# Design review: a helical minibinder for a DUF3299 protein

The target is a DUF3299 domain-containing protein from Flavobacteriales. The site is built mainly from strands and loops, and mixes aromatic and aliphatic side chains with a few acidic ones.

Target sequence: MNKLITVVIFFFSLSTFGQIETNWLELRDVHYKSEYNEEYDSYFQVPFFGKKIEELANKEVKITGYMLTLAPDAGVYVLSQNPYADCFFCGYGGPETAIELVLKPGHDEFLMDELVTVTGTFQLNYDDIMSGVYKIIDAVAIKE

Starting binder, 69 residues: NEEEEREEEIEYLRKAIREVLDEFIEQGGEGKEEVLAELIELRKKLAEAQDVSPDPFEVKLLKKYIENQ

Computed backbone of the complex, before any changes:
């Protein structure tokens, strides 16, 4: 009886702490409103996230995309829905197609456009107009 | 017509942005404030052609790179 109860509790705990697999279709559930920003005296697009995206906030996630090595020597990496030639920074799609990455120290080297699966802590940006809408910190990228 | 001209301008601007960004990345992004200024201007023109507000995210990301050089 006591040992069986312990095993059941242990299995239940393991099932509640796993990573959440997501995809770019789910991350598209965001819309933007033009709002005035007093600090910059300008209108900016402010994100409003859907419920599923809000549920990912501060959770361990897993997502596959193209690695953009924009400035690897300065630690600037982005996970993109599309290859570099069709990415947000080249004028395609919206901010929701790019995820800023903070890779864990000691990470592998990557080439532009490598297909990778990234795991890490998902973060939403509600109000810093000078950053993207998605970030993954403590990130580990695995080449596909 | 006006719509075809707008679409052609958008494609031209995307290609111009790509070329500037390729050069910036290829050179390691070293000390090229002129490249950043050109990229900012092209992104503003693209936003105008697309009838949307500019998004400062891409500019800020590239400025972070330059400041860390």
């Amino acid at each position: 009886m006591n040992k069986l109860i312990t095993v059941v509790i242990f299995f239940f705990s393991l099932s509640t702490f796993g990573q959440i697999e997501t995809n770019w279709l789910e991350l598209r559930d965001v819309h933007y409103k033009s709002e005035y920003n007093e600090e910059y005296d300008s209108y900016f697009q402010v994100p409003f996230f859907g419920k599923k995206i809000e549920e990912l906030a501060n959770k361990e996630v897993k997502i596959t995309g193209y690695m953009l090595t924009l400035a690897p020597d300065a630690g600037v990496y982005v996970l993109s829905q599309n290859p570099y030639a069709d990415c947000f920074f080249c004028g395609y799609g919206g901010p929701e197609t790019a995820i800023e990455l903070v890779l864990k120290p000691g990470h592998d080297e990557f080439l532009m456009d490598e297909l990778v699966t990234v795991t890490g802590t998902f973060q939403l940006n509600y109000d810093d107009i000078m950053s993207g809408v998605y970030k993954i910190i403590d990130a580990v990228a695995i080449k596909e | 017509n006006e719509e075809e001209e707008r679409e052609e301008e958008i494609e031209y601007l995307r290609k111009a942005i790509r070329e500037v960004l390729d050069e910036f990345i290829e050179q390691g992004g070293e000390g090229k404030e002129e490249v950043l200024a050109e990229l900012i201007e092209l992104r503003k023109k693209l936003a105008e052609a697309q009838d949307v507000s500019p998004d400062p995210f891409e500019v800020k990301l590239l400025k972070k790179y330059i400041e860390n050089q």

All structures and effects on binding described here are computed, and none has been measured. Each trial applies its swaps to the best binder so far, called the template, and is judged against it. The first template is the starting design, which has no reliable placement on the target.

## The first and third helices

Trial 1 combines I25M in helix 1 with L61W in helix 3, and is predicted to leave binding about the same. The binder's W61 rests against target F89, while M25 finds no lasting partner. Pairing aromatic rings is a common way to bury surface, but here it brings no evident advantage, and neither swap is kept.

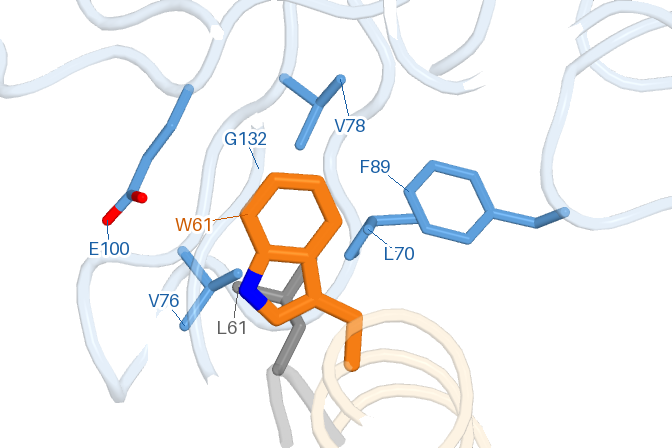
L61W near target L70, V76, V78 and F89, with the old side chain in gray, the new one in orange and target residues in blue. Each close-up shows one of several predicted models, with close polar atoms joined by dashes; the text goes by what most predictions agree on, which may be fewer bonds.

In trial 2, S53L in the loop before helix 3 and K64R within that helix make little difference to predicted binding. The binder's placement stays uncertain, so neither the added hydrophobic surface nor the larger cationic group can be tied to a contact. The template is unchanged.

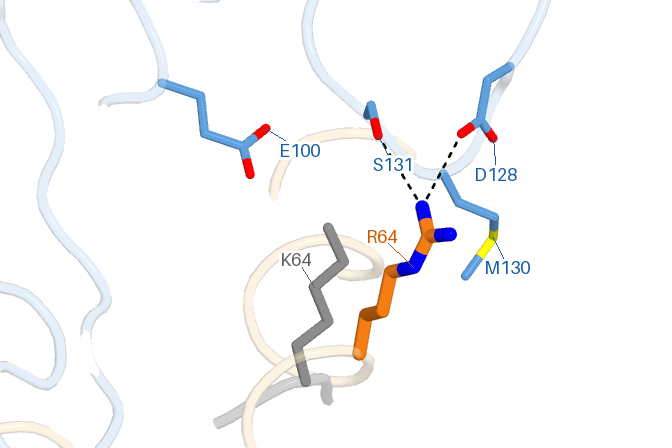
K64R with target E100, D128, M130 and S131.

Trial 3 tests R18W in helix 1 with F57V in helix 3, a pair predicted to diminish binding. One swap replaces a charge with a bulky ring, and the other replaces a ring with a small branched group. With no trustworthy pose before or after, contacts cannot explain the loss. Both are dropped.

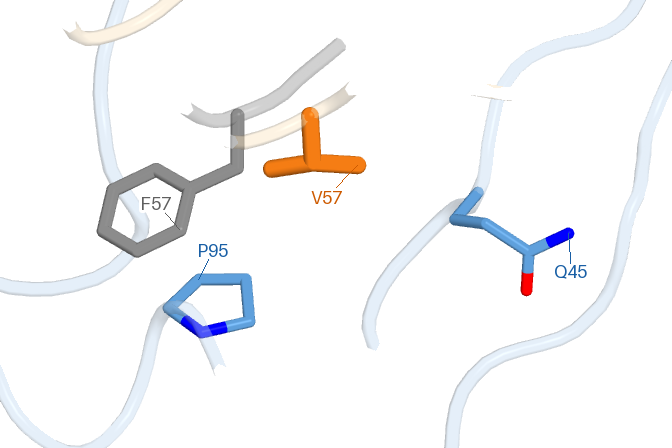
F57V with target Q45 and P95, the old binder overlaid on the new pose.

R14N and D22L, the swaps of trial 4, are also predicted to diminish binding. Each removes a charge from helix 1, but the binder still has no dependable position and the cause remains open. The starting design stays as the template.

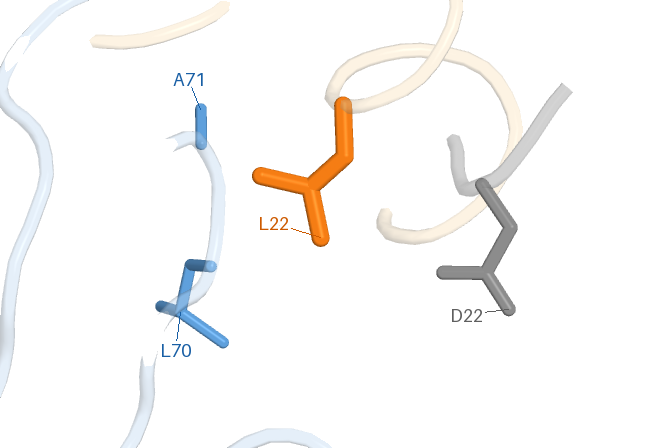
D22L with target L70 and A71, the old binder overlaid on the new pose.

## The loop and the start of helix 3

Trial 5 pairs S53P in the loop with K60R in helix 3, and is predicted to boost binding greatly. The binder now takes a defined pose. Its P53 lies against target S34 and Q45, while its R60 contacts target F44 and M130 and donates a hydrogen bond to the backbone of I129.

Proline restricts the backbone and offers a compact nonpolar ring, so it may hold the loop in a shape that fits the target's strands. Arginine keeps lysine's charge but ends in a broad, flat group that can lie against a side chain while making hydrogen bonds. Either or both could account for the gain, and both enter the template.

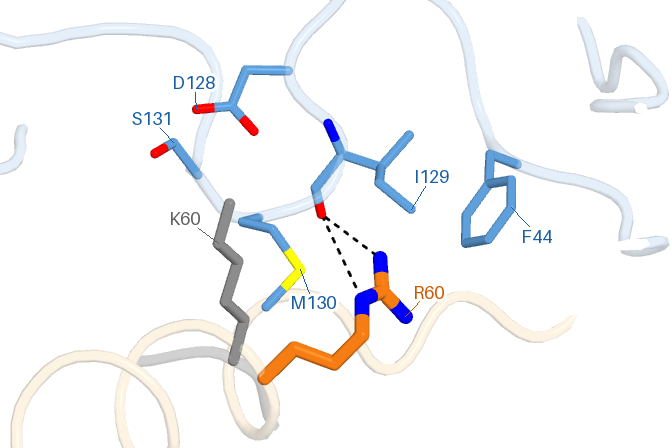
K60R with target F44, D128, I129, M130 and S131.

## The far end of helix 3 and its neighbors

Trial 6 makes two swaps in helix 3, L62M and Y65R, which together are predicted to diminish binding sharply. Binder M62 keeps the leucine's contact with target L70. Position 65 changes more: the tyrosine lies against target V76 and E100 and hydrogen-bonds to E100, whereas the arginine contacts A71 and bonds to the backbone of L70. Among other rearrangements, binder R60 loses target F44.

Losing the ring and placing a charge beside nonpolar residues is a plausible cause, although L62M cannot be cleared. The template keeps L62 and Y65.

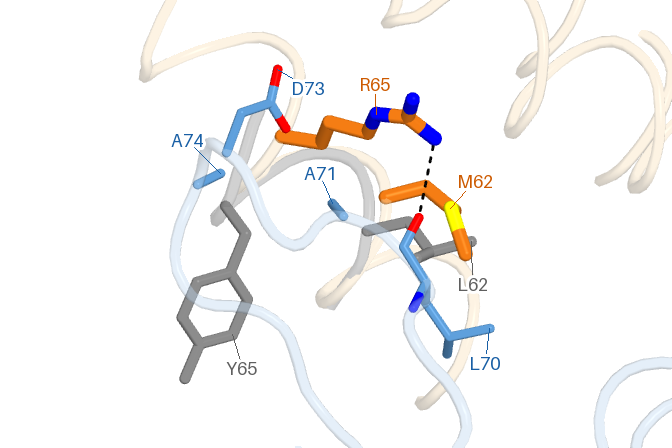
Y65R and L62M with target L70, A71, D73 and A74, the old binder overlaid on the new pose.

Trial 7 brings R18K in helix 1 and Y65F in helix 3, and is predicted to boost binding by a wide margin. Without the hydroxyl, binder residue 65 gives up its hydrogen bond to target E100, and the ring settles among target L70, Y84 and F89 as the pose shifts. Binder K18 touches target C87, where the arginine meets Y84, A85 and C90.

Elsewhere, binder R14 and R43 gain hydrogen bonds to the target backbone at C90 and F89, respectively, while the bond from binder E11 to target Y92 disappears. A reasonable inference is that phenylalanine suits the hydrophobic cluster and allows a better seating of the whole binder, though K18 may contribute. Both swaps are carried forward.

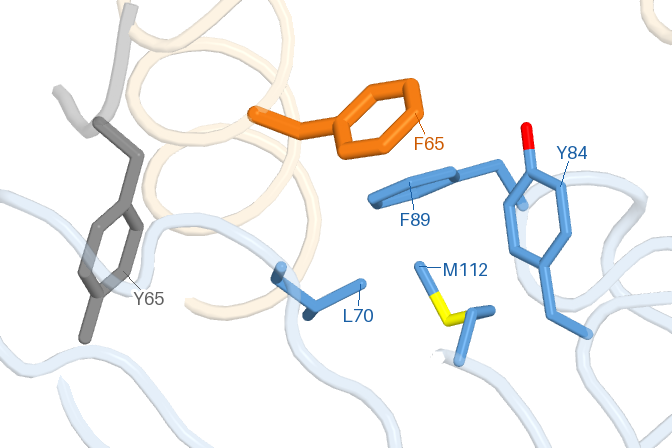
Y65F with target L70, Y84, F89 and M112, the old binder overlaid on the new pose.

In trial 8, K45E in helix 2 and K64E in helix 3 leave predicted binding essentially level. Binder position 45 makes no persistent contact with either charge. Binder E64 lies against target V76 just as the lysine does, which suggests that this contact uses the side chain's carbon stem. Binder N68 loses target D73 at no apparent cost. The swaps are not retained.

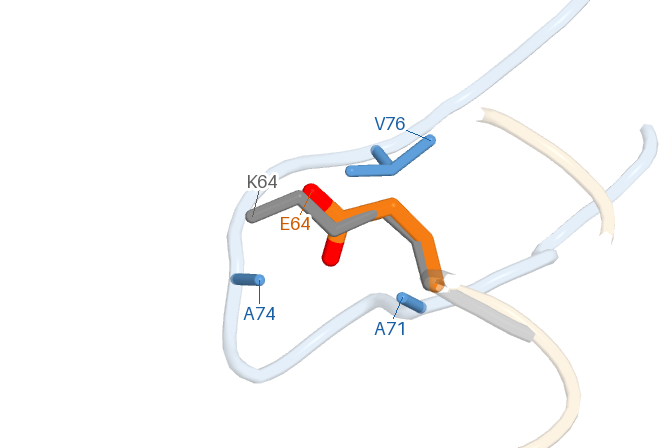
K64E with target A71, A74 and V76.

Trial 9 repeats K64E alongside I25L in helix 1, again with no appreciable change in predicted binding. Binder residue 25 only grazes target Y84 in either form, and E64 stays on target V76. The contact between binder N68 and target D73 goes, while a backbone hydrogen bond appears between binder F57 and target I129. The template stands.

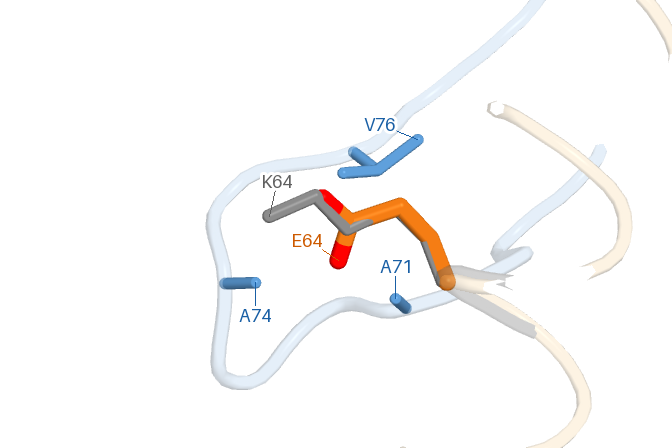
K64E beside target A71, A74 and V76.

## Helix 3 along the target's loops

Trial 10 combines K32P in helix 2 with F57A in helix 3, and is predicted to diminish binding severely. In the template, binder F57 lies across target E100, M130, S131 and G132. The alanine, in a shifted pose, merely brushes F88 and P95. Binder R14 loses its hold on target C90, and binder K18 moves from target C87 to Y84, A85 and C90.

Binder position 32 has no stable partner before or after, but a proline there could disturb helix 2. This trial alone cannot separate that effect from the loss of the ring. Both swaps are discarded.

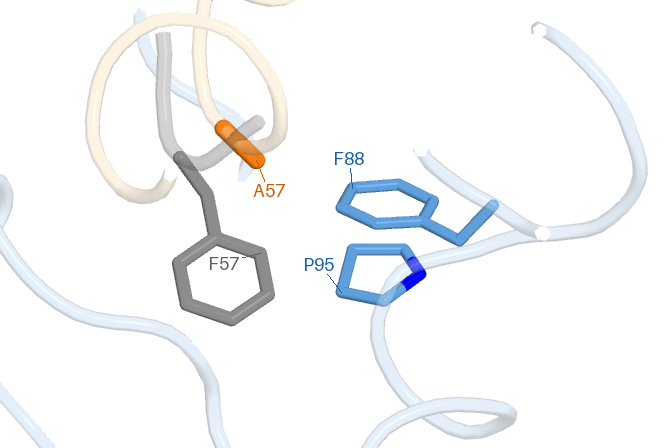
F57A with target F88 and P95, the old binder overlaid on the new pose.

Trial 11 pairs F57A with A16R in helix 1, and binding is predicted to hold steady. Binder position 16 does not engage the target as either residue. This time binder A57 stays by the same loop as the phenylalanine, touching target S131 and forming a backbone hydrogen bond with I129. The ring therefore seems dispensable, which points to K32P, alone or combined with F57A, as the likely problem in trial 10. The template remains as it is.

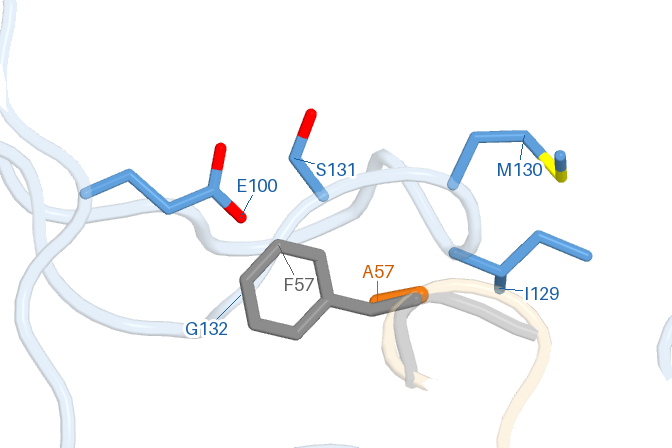
F57A with target E100, I129, M130, S131 and G132.

With E58V and K64E, both in helix 3, trial 12 has little predicted effect on binding. Binder E58 skims target F88, F89 and G91, and the valine skims only F89, perhaps too lightly to profit from being nonpolar. Binder E64 again keeps target V76 while binder N68 loses target D73. Neither swap is adopted.

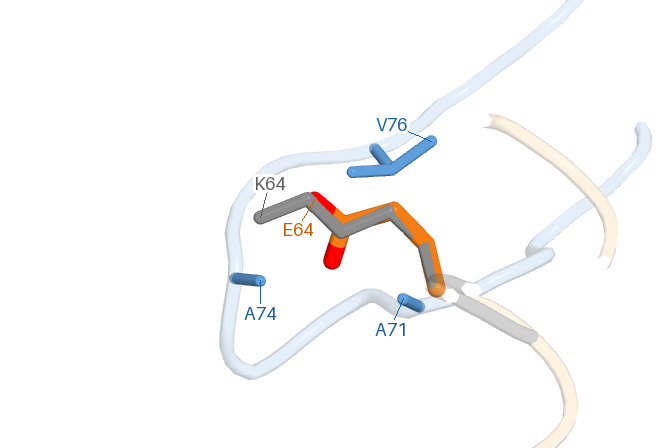
K64E near target A71, A74 and V76.

## Across the helices and the loop

Trial 13 introduces A16R in helix 1 and I66V in helix 3, and is predicted to neither boost nor diminish binding noticeably. Neither binder position holds a contact with the target before or after, which probably explains why a longer side chain at one and a shorter one at the other are tolerated. The template carries on unaltered.

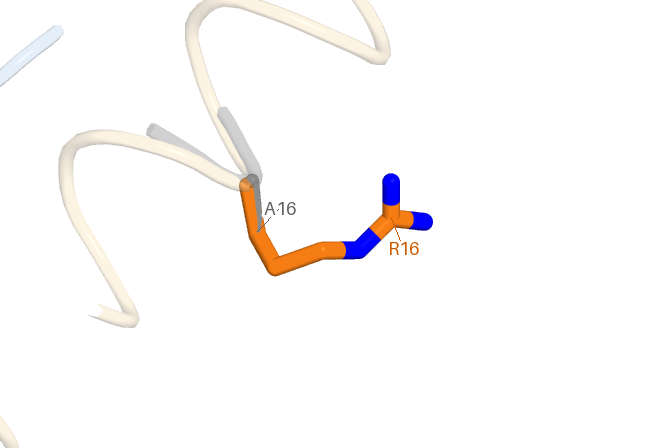
A16R, with no target residue near enough to be drawn.

In trial 14, P53I in the loop and F65Y in helix 3 are predicted to diminish binding substantially. Binder P53 sits against target Y43, F44 and Q45, whereas isoleucine makes only glancing contact with S34 and Q45. Binder residue 65 leaves the cluster of target L70, Y84 and F89, returning to V76 and its hydrogen bond with E100. The pose shifts, and binder R14 and K18 lose target C90 and C87, respectively.

Much of the arrangement from before trial 7 thus returns even with K18 present, suggesting that position 65 steers the pose. The loss of proline may share responsibility for the outcome, and both swaps are rejected.

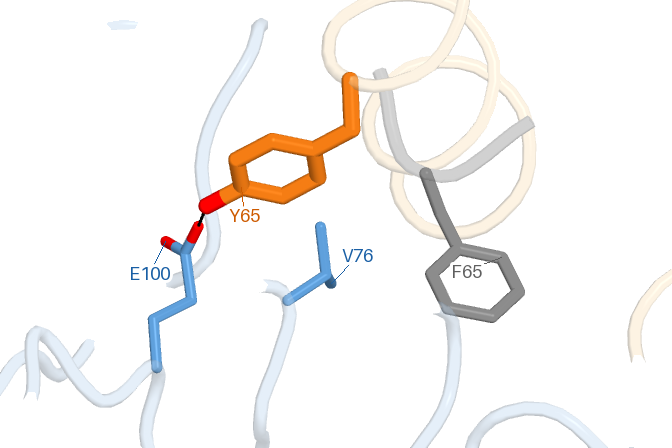
F65Y with target V76 and E100, the old binder overlaid on the new pose.

Trial 15 joins A16R and I25L in helix 1, leaving predicted binding much as it is. Binder R16 again finds no regular partner, and L25 has the same faint contact with target Y84 as isoleucine. Both positions appear peripheral, and the template keeps its own residues.

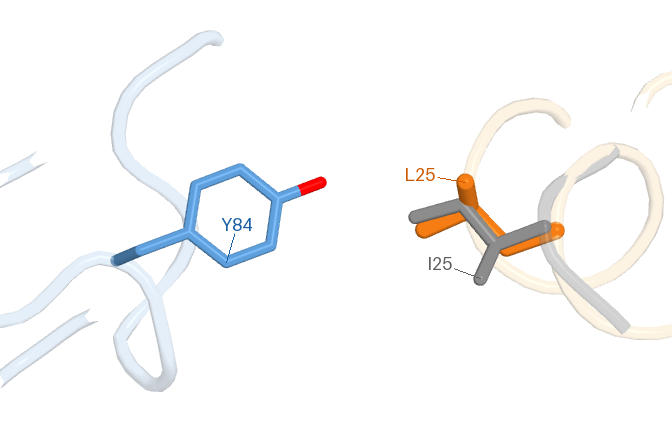
I25L with target Y84.

For trial 16, F57V and K64D in helix 3 are predicted to leave binding roughly unchanged. Binder V57 retains target M130, S131 and G132 but no longer reaches E100, and even the short D64 still meets target V76. This supports the view that neither position demands a particular side chain in this template. The swaps are not taken up.

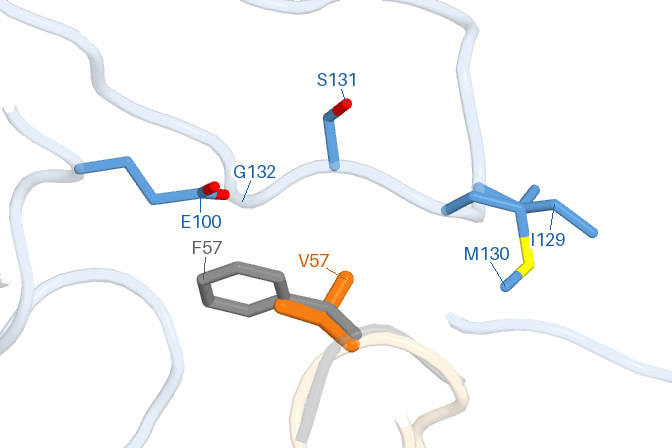
F57V with target E100, I129, M130, S131 and G132.

## The whole interface

The best design is the template from trial 7, carrying R18K, S53P, K60R and Y65F. Together these swaps are predicted to boost binding greatly over the start, with a confidently modelled interface.

Final sequence: NEEEEREEEIEYLRKAIKEVLDEFIEQGGEGKEEVLAELIELRKKLAEAQDVPPDPFEVRLLKKFIENQ

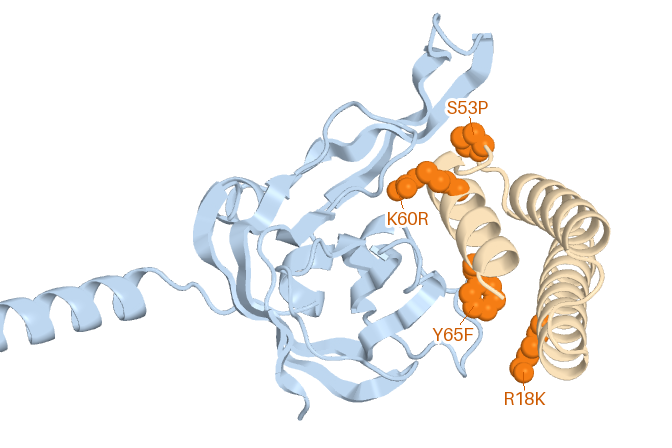
The final complex, with the target in pale blue, the binder in pale orange and side chains that differ from the start as orange spheres.

The predictions favor a hydrophobic face on helix 3. Binder L61 contacts target L70, V78, F88 and F89, binder L62 adds to the cover of F89, and binder F65 meets target L70, Y84 and F89. Beside this core, they favor proline at binder position 53, against target Y43 to Q45, together with arginine at 60, which forms a salt bridge with target E100 and a hydrogen bond to the backbone of M130.

The target loop from C87 to Y92 takes both polar and nonpolar partners: binder R14 and R43 donate hydrogen bonds to its backbone, while binder I17, K18 and L21 lie against it. Binder positions 16, 25, 45, 57, 58, 64 and 66 tolerate the alternatives tried in at least one pairing, without a predicted gain.

The predictions argue against tyrosine or arginine at binder position 65, against giving up P53, and against proline at position 32 in helix 2. Each of these cautions is an inference from paired swaps. Overall, they favor a stiff loop, arginines that reach the target's backbone, and a phenylalanine seated in its hydrophobic cluster.